# Reading a helical binder's interface on a CopC domain, substitution by substitution

The surface covered here is a patch of neighbouring strands plus the loops beside them, on a CopC domain-containing protein from Rhodopila (the sequence may be one domain of it). It mixes greasy side chains with charged ones, and a 63-residue helical minibinder lies across it. Every structure and every binding effect below is computed; nothing has been measured.

Target sequence: MTANGWRVGRRQLGGGTLAAILMIGLGAGDAFSLQIRDTSPRANAVIHGRHAAFVLRFDGPVDHIRSRMEIVQSGKVIHVLVPREDSAPNVLFASGETPPPGQYTLHWQVRAEQGSVVSEGDLPFSVQQ

Starting binder: PPPPLSEEEIRRVREYAFYARLLIRQGREGGELVREAARYLIRRVRERGNPEFFEEFLRLLLA

Predicted structure:
Amino acid sequence: MTANGWRVGRRQLGGGTLAAILMIGLGAGDAFSLQIRDTSPRANAVIHGRHAAFVLRFDGPVDHIRSRMEIVQSGKVIHVLVPREDSAPNVLFASGETPPPGQYTLHWQVRAEQGSVVSEGDLPFSVQQ
Amino acid sequence: PPPPLSEEEIRRVREYAFYARLLIRQGREGGELVREAARYLIRRVRERGNPEFFEEFLRLLLA
């Protein structure tokens, strides 16, 4: 009977978590690795102006809500940029006030729209007046 | 006459116009990725299906 055991059995499949990990390992598609394919600005670009857009394109659909973008300087997060939810499925887009002149890194952590794949990386840039 | 935009719609259309202008300006200096992002955003605004919203968006974008 599908009484208590049916729903509890589904939720108590801790091995389901392990099976999901194995299924991720079996997913040989490069989309499951979630690689970055293009950026704006480019690595080591010089940014001017009061506001900047950071646009990241990936090889598969992303979770716009759970992905992160942060401006880092000297190992310290100085700004958190909130990705827009209405960009293309494979694109993270955020904007913010340009920080003072100096050297920075955009640290990004992208989460796949489906599954548990997470990728991260750094996009160095500088700011000049 | 079509109904006027609500206060929330006015704030939202200004936000879309701000982002679209930023992407367009950055696209003049950057590559195709930023221009594609701008086109996508403009399409999203058009696809809302509210002509008055889209007309106001264009007015703000071109101002």

In the starting model, helix 1 of the binder sets Phe18 and Leu22 against target His51, Leu23 against target Phe93, and Tyr19 against target Arg84, Phe93 and Ser95. Its Glu15 pairs with target Arg84, Tyr16 hydrogen-bonds to target Asp86, and Gln26 hydrogen-bonds to target Ser40 and the backbone of target Ala53. From helix 2, Leu33 sits among target Asp38, Thr39, Val55 and Arg57, Glu36 pairs with target Arg57, Tyr40 covers target Ser87 and Ala88, and Arg44 reaches target Asp86.

Each mutant below is compared with the template, meaning the best design so far.

## Glu15Lys + Leu22Phe + Leu33Tyr

Together, Glu15Lys, Leu22Phe and Leu33Tyr are predicted to be strongly harmful, so the template stays as it was. The old side chains supplied a salt bridge to target Arg84 (Glu15), contact with target His51 and Ala53 (Leu22), and the helix 2 contact around target Val55 (Leu33). The mutant's modelled placement is too uncertain to read new contacts from. Tyrosine's extra bulk and polar group may suit position 33 poorly, but the three substitutions cannot be separated.

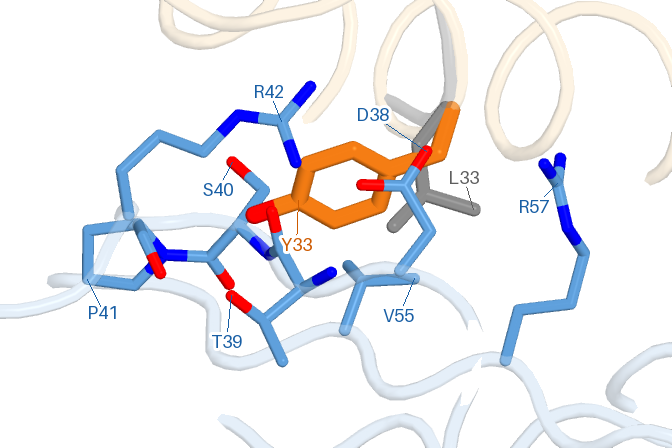
Close-up of Leu33Tyr, laid onto the earlier design's pose, near target Asp38, Thr39, Val55 and Arg57; old side chain gray, new one orange, target residues blue. These views use one predicted model apiece and draw its polar contacts as dashes; a bond that most other predictions lack is treated as absent in the text.

## Tyr19Asp + Arg21Lys + Ala37Asn

The mutant with Tyr19Asp, Arg21Lys and Ala37Asn is predicted to strengthen binding, and it becomes the new template. On helix 1, Tyr19 lay against target Arg84, Phe93 and Ser95. Asp19 keeps Phe93, forms a salt bridge with Arg84 and hydrogen-bonds to Ser95. On helix 2, Asn37 now rests on target Val55, where Ala37 made only slight contact. Residue 21 has no steady target contact either way. An acid facing target Arg84 is a likely contributor, though the trio was tested only as a set.

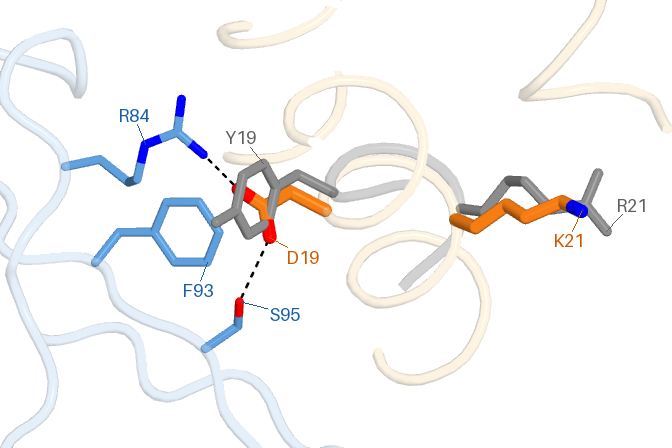
Close-up of Tyr19Asp and Arg21Lys near target Arg84, Phe93 and Ser95.

## Arg12Asn + Asp19Ser + Gln26Asn

Combining Arg12Asn, Asp19Ser and Gln26Asn is predicted to weaken binding greatly; the template is kept. Ser19 still hydrogen-bonds to target Arg84 and touches Phe93, but the salt bridge and the Ser95 hydrogen bond are gone. Asn26 loses the hydrogen bonds to target Ser40 and the Ala53 backbone, leaving slight contact with Ala53. Residue 12 has no steady target contact before or after. The shorter amide at 26 and the missing charge at 19 both plausibly matter.

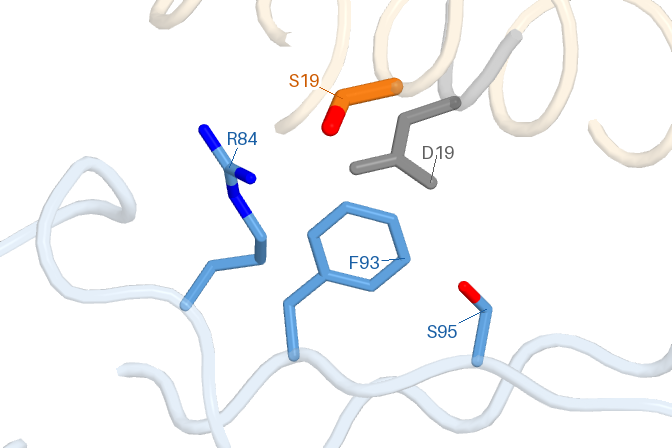
Close-up of Asp19Ser near target Arg84, Phe93 and Ser95.

## Arg12Gln + Leu22Met + Arg44His

With Arg12Gln, Leu22Met and Arg44His in place, the mutant is predicted to be plainly harmful, and the template does not change. Met22 keeps target His51, Ala52 and Ala53 and adds Ser95, so lost contact at 22 is not the explanation. His44, on helix 2, still touches target Asp86 but drops the hydrogen bond to its backbone, and Gln26 loses its hydrogen bond to target Ser40. Fewer polar links may account for the result.

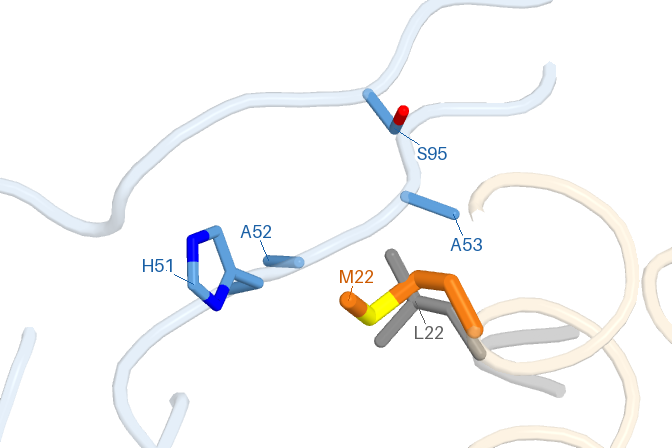
Close-up of Leu22Met near target His51, Ala52, Ala53 and Ser95.

## Tyr16Trp + Leu33Val + Arg44Phe

Tyr16Trp, Leu33Val and Arg44Phe make a mutant that is predicted to weaken binding plainly, so it is not carried forward. Trp16 keeps Tyr16's hydrogen bond and contact with target Asp86. Val33 holds all of Leu33's neighbours and adds target Ser40. Phe44 touches Asp86 but cannot replace arginine's hydrogen bond to that residue's backbone. An uncharged ring beside an acid is a plausible weakness, though not an isolated one.

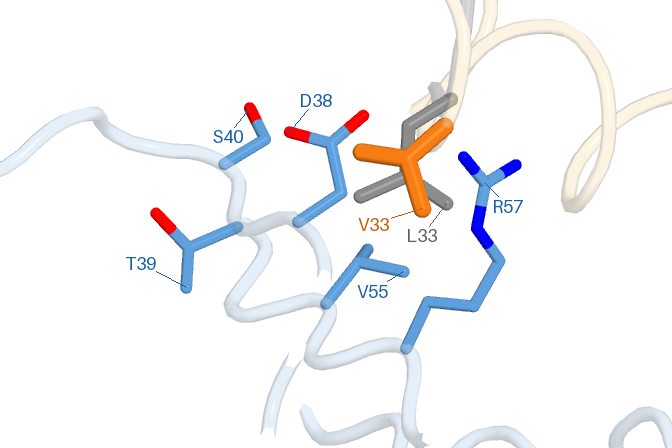
Close-up of Leu33Val near target Asp38, Thr39, Ser40, Val55 and Arg57.

## Asp19Glu + Leu22Phe + Arg25Lys

The set Asp19Glu, Leu22Phe and Arg25Lys is predicted to be harmless, with no real gain, so the template remains. Glu19 gives up the salt bridge with target Arg84 but hydrogen-bonds to target His51 and Ser95 and still meets Phe93. Phe22 keeps His51 and Ala53 while losing Ala52. Lys25 loses a hydrogen bond to the His51 backbone, and Gln26 lets go of Ala53. The contacts do not show why these losses cost so little.

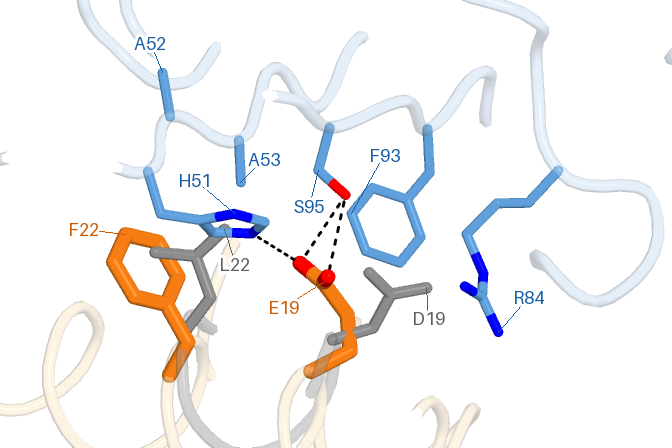
Close-up of Asp19Glu and Leu22Phe near target His51, Ala52, Ala53, Arg84, Phe93 and Ser95.

## Arg12Tyr + Asp19Thr + Arg44Ala

Arg12Tyr, Asp19Thr and Arg44Ala form a mutant that is predicted to be strongly harmful; the template stands. Thr19 keeps only target Phe93, losing both the salt bridge to Arg84 and the hydrogen bond to Ser95. Ala44 makes only slight contact with target Asp86, and Tyr12 finds no steady partner. Removing charge at 19 and 44 probably leaves target Arg84 and Asp86 poorly matched, but the two effects are not separated.

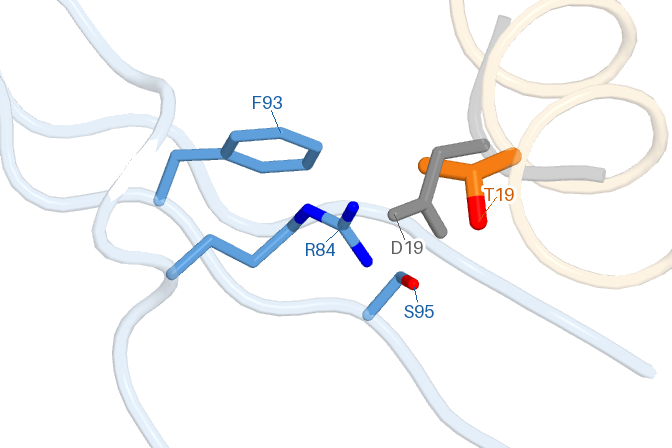
Close-up of Asp19Thr near target Arg84, Phe93 and Ser95.

## Glu15Arg + Tyr16Lys + Val34Ala

The mutant carrying Glu15Arg, Tyr16Lys and Val34Ala is predicted to be helpful and becomes the new template. Lys16 replaces Tyr16's hydrogen bond to target Asp86 with a salt bridge, a sensible match of opposite charges. Arg15, by contrast, sits near the like charge of target Arg84, which Glu15 only grazed in this template. Residue 34 barely meets target Ser40 before or after. Elsewhere, Leu23 gains target Ala53 and Leu33 gains Ser40, while Arg25 loses its hydrogen bond to the His51 backbone.

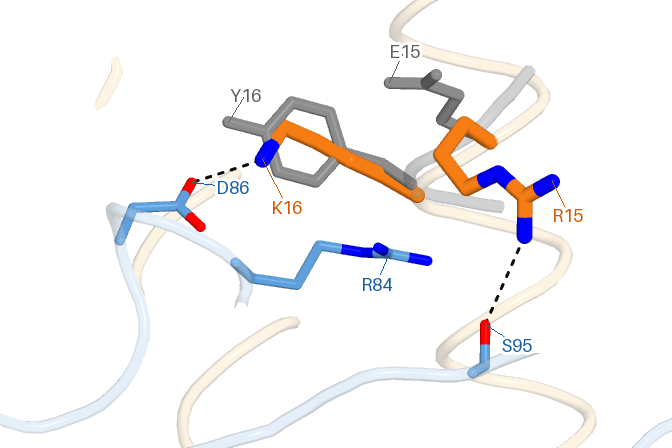
Close-up of Glu15Arg and Tyr16Lys near target Arg84, Asp86 and Ser95.

## Phe18Ile + Leu33Phe + Tyr40His

Phe18Ile, Leu33Phe and Tyr40His together are predicted to weaken binding greatly, leaving the template unchanged. Ile18 loses Phe18's contact with target His51, perhaps because it lacks the aromatic ring. Phe33 drops target Ser40 but reaches Leu56 and Val91, and His40 keeps Ser87 and Ala88 while adding a hydrogen bond to the Asp86 backbone. More contacts at two positions do not rescue the set.

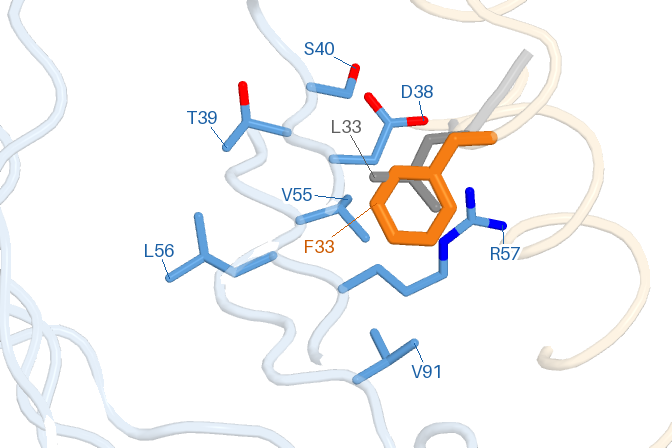
Close-up of Leu33Phe near target Asp38, Thr39, Val55, Leu56, Arg57 and Val91.

## Lys16Arg + Leu33Asn + Ala34His

For the combination of Lys16Arg, Leu33Asn and Ala34His, the mutant is predicted to be strongly harmful, and the template is retained. Arg16 preserves the salt bridge with target Asp86. Asn33 hydrogen-bonds to target Asp38 and Arg57 but loses contact with Thr39 and Ser40. His34 gains target Ser40, Pro41, Ala53 and Val55, while Gln26 loses its hydrogen bond to Ser40. A polar side chain at 33, beside target Val55, is a reasonable suspect.

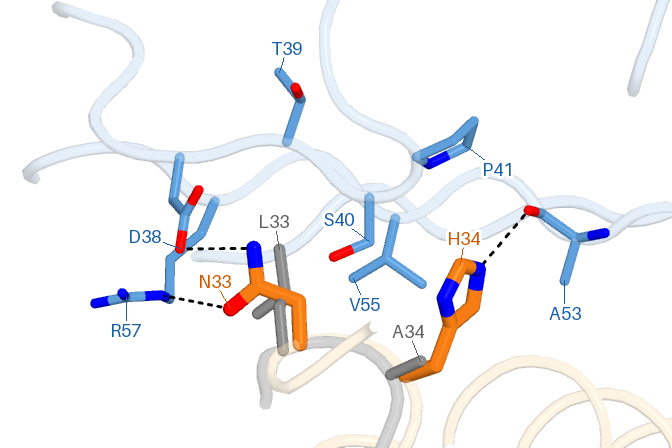
Close-up of Leu33Asn and Ala34His near target Asp38, Ser40, Pro41, Ala53, Val55 and Arg57.

## Asp19Glu + Leu22Phe + Tyr40Leu

Putting Asp19Glu, Leu22Phe and Tyr40Leu together is predicted to be strongly harmful, so the template holds. The modelled pose is not reliable enough to list new contacts. In the template, Tyr40 covers target Ser87 and Ala88. Asp19Glu and Leu22Phe were harmless together in an earlier template, alongside Arg25Lys, so suspicion falls on losing the aromatic ring at 40. The backgrounds differ, which keeps this tentative.

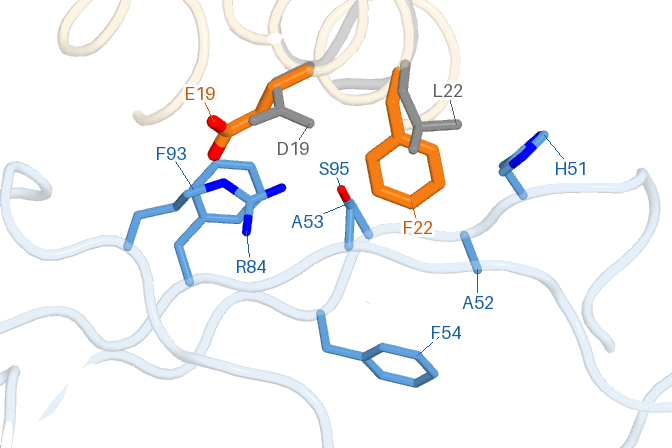
Close-up of Leu22Phe and Asp19Glu, laid onto the earlier design's pose, near target His51, Ala52, Ala53, Arg84, Phe93 and Ser95.

## Asp19Glu + Leu33Ile + Leu41Arg

The trio Asp19Glu, Leu33Ile and Leu41Arg is predicted to leave binding about where it was, and the template is not replaced. Glu19 keeps the salt bridge with target Arg84 and contact with Phe93, but loses the Ser95 hydrogen bond and comes near the like charge of Asp86. Ile33 keeps every neighbour of Leu33, as expected for a greasy side chain of equal size. Arg41 pairs with target Asp86 but sits close to Arg84.

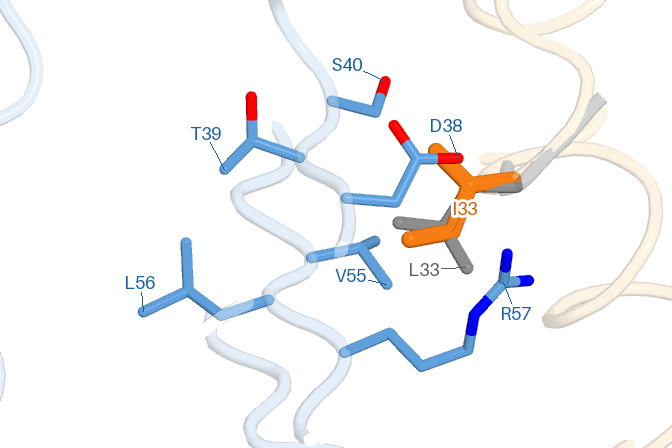
Close-up of Leu33Ile near target Asp38, Thr39, Ser40, Val55 and Arg57.

## Leu23Trp + Arg25Gln + Tyr40Gln

Leu23Trp, Arg25Gln and Tyr40Gln yield a mutant that is predicted to weaken binding greatly; the template continues. No trustworthy pose emerges. Leu23 had rested on target Ala53 and Phe93, and Tyr40 on Ser87 and Ala88, while Arg25 only grazed His51. Tryptophan may be too large for position 23, but Gln40 also removes an aromatic ring, so blame is shared.

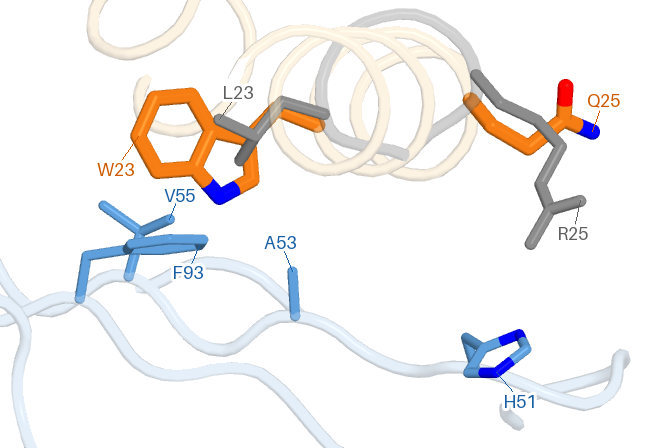
Close-up of Leu23Trp and Arg25Gln near target His51, Ala53, Val55 and Phe93.

## Asp19Thr + Glu36Pro + Tyr40Thr

A mutant with Asp19Thr, Glu36Pro and Tyr40Thr is predicted to be strongly harmful, and the template survives. Again the model offers no dependable placement. At stake were Asp19's salt bridge to target Arg84, Glu36's to target Arg57, and Tyr40's cover over Ser87 and Ala88. Proline is also a poor fit within a helix, so helix 2 itself may suffer.

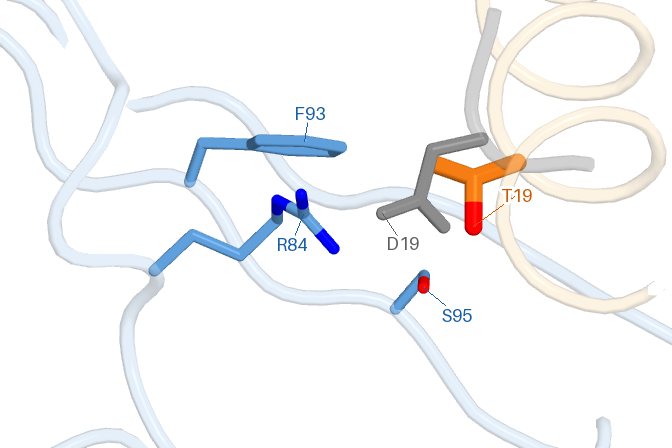
Close-up of Asp19Thr near target Arg84, Phe93 and Ser95.

## Lys16Ile + Leu23Phe + Asn37Gln

Lys16Ile, Leu23Phe and Asn37Gln are jointly predicted to be strongly harmful, so the template is unaltered. Ile16 still touches target Asp86 but cannot form a salt bridge, a likely cost beside an acid. Phe23 keeps target Ala53 and Phe93 and adds Val55. Gln37 exchanges Phe93 for Val91 while keeping Val55. Arg44 regains a hydrogen bond to the Asp86 backbone, evidently without compensating.

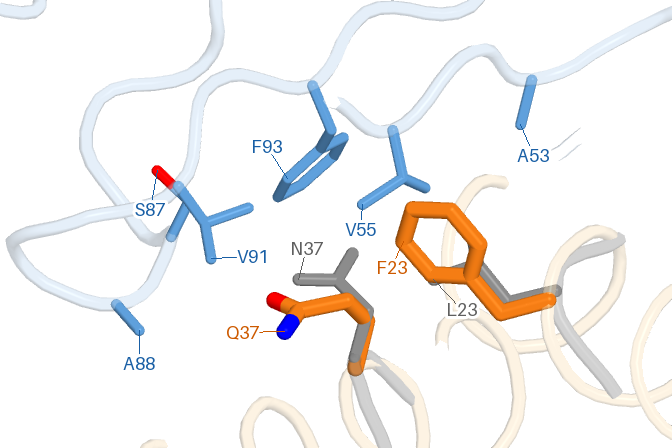
Close-up of Asn37Gln and Leu23Phe near target Ala53, Val55, Val91 and Phe93.

## Arg12Leu + Asn37Leu + Glu52Ser

Arg12Leu, Asn37Leu and Glu52Ser are predicted to be harmless as a set, but bring no improvement, and the template stays. Leu37 keeps Asn37's contact with target Val55 and Phe93 and adds Val91, which suits a greasy side chain. Residues 12 and 52, the latter on helix 3, have no steady target contact in either version. Leu23 loses target Ala53.

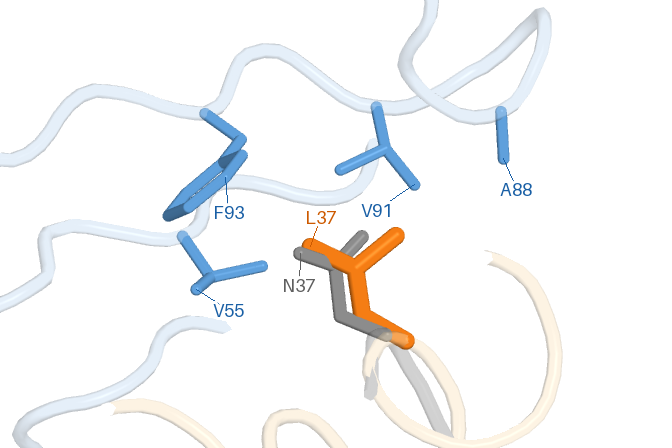
Close-up of Asn37Leu near target Val55, Ala88, Val91 and Phe93.

## Arg15Gly + Leu23Ala + Gln26Asn

Once Arg15Gly, Leu23Ala and Gln26Asn are combined, the mutant is predicted to weaken binding greatly, and the template is kept. The whole binder shifts in the model. Ala23 loses target Phe93 and barely reaches Ala53, probably because it is too small. Asn26 keeps its hydrogen bond to the Ala53 backbone but loses the one to Ser40. Gly15 removes the like charge near target Arg84, with no visible benefit.

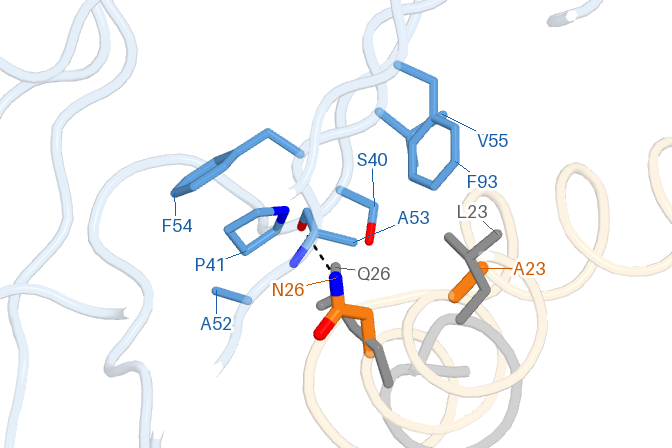
Close-up of Gln26Asn and Leu23Ala near target Ser40, Ala52, Ala53 and Phe93.

## Asp19Asn + Gln26Leu + Leu41Tyr

The group Asp19Asn, Gln26Leu and Leu41Tyr is predicted to be strongly harmful, so the template again carries on. Asn19 keeps target Phe93 and the Ser95 hydrogen bond but loses the salt bridge to Arg84, consistent with its missing charge. Leu26 touches target Ser40, Pro41 and Ala53 without hydrogen bonds. Tyr41 gains Asp86 and a firmer hold on Phe93, yet the set still fares badly.

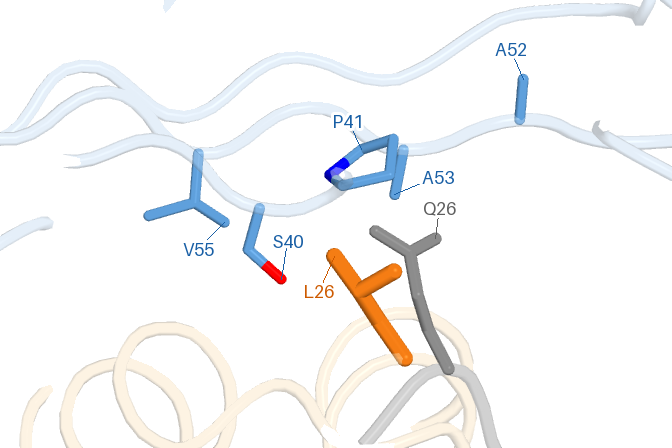
Close-up of Gln26Leu near target Ser40, Pro41, Ala52, Ala53 and Val55.

## The final design

The overall best is the mutant that introduced Glu15Arg, Tyr16Lys and Val34Ala on top of Tyr19Asp, Arg21Lys and Ala37Asn. It is predicted to bind better than the starting design.

Final binder: PPPPLSEEEIRRVRRKAFDAKLLIRQGREGGELARENARYLIRRVRERGNPEFFEEFLRLLLA

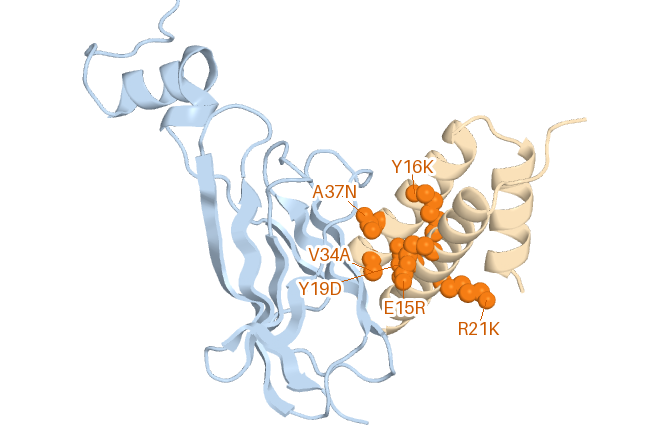
The whole final complex, with the target pale blue, the binder pale orange, and the side chains that differ from the start shown as orange spheres.

## What this target wants from a binder

The predictions favor an acid at position 19, facing target Arg84. Aspartate is in the best design and glutamate is harmless in two of its three sets, while serine, threonine and asparagine appear only in strongly harmful ones. At 16, lysine suits target Asp86; arginine keeps that salt bridge, but its set fails for reasons that may lie elsewhere.

Position 33 favors a greasy, branched side chain: leucine, or isoleucine at no cost. Tyrosine, phenylalanine and asparagine all sit in strongly harmful sets, and valine in a plainly harmful one. Leucine is also the safest choice at 23, where alanine, phenylalanine and tryptophan all appear in failing sets. At 22, leucine is sound and phenylalanine is sometimes tolerated.

Keep glutamine at 26 for its hydrogen bonds to target Ser40 and the Ala53 backbone, and tyrosine at 40 over Ser87 and Ala88; every replacement tried at either position belongs to a strongly harmful set. Phe18 against target His51 and Glu36 against target Arg57 also look worth keeping, on the evidence of one set each. Position 37 accepts asparagine or leucine.

Avoid stripping charge from 16 or 19, shortening 26, or putting proline in helix 2. Since substitutions were always tested in threes, these are leanings rather than isolated effects. Nor is adding contacts enough: several mutants gain them and are still predicted to bind worse.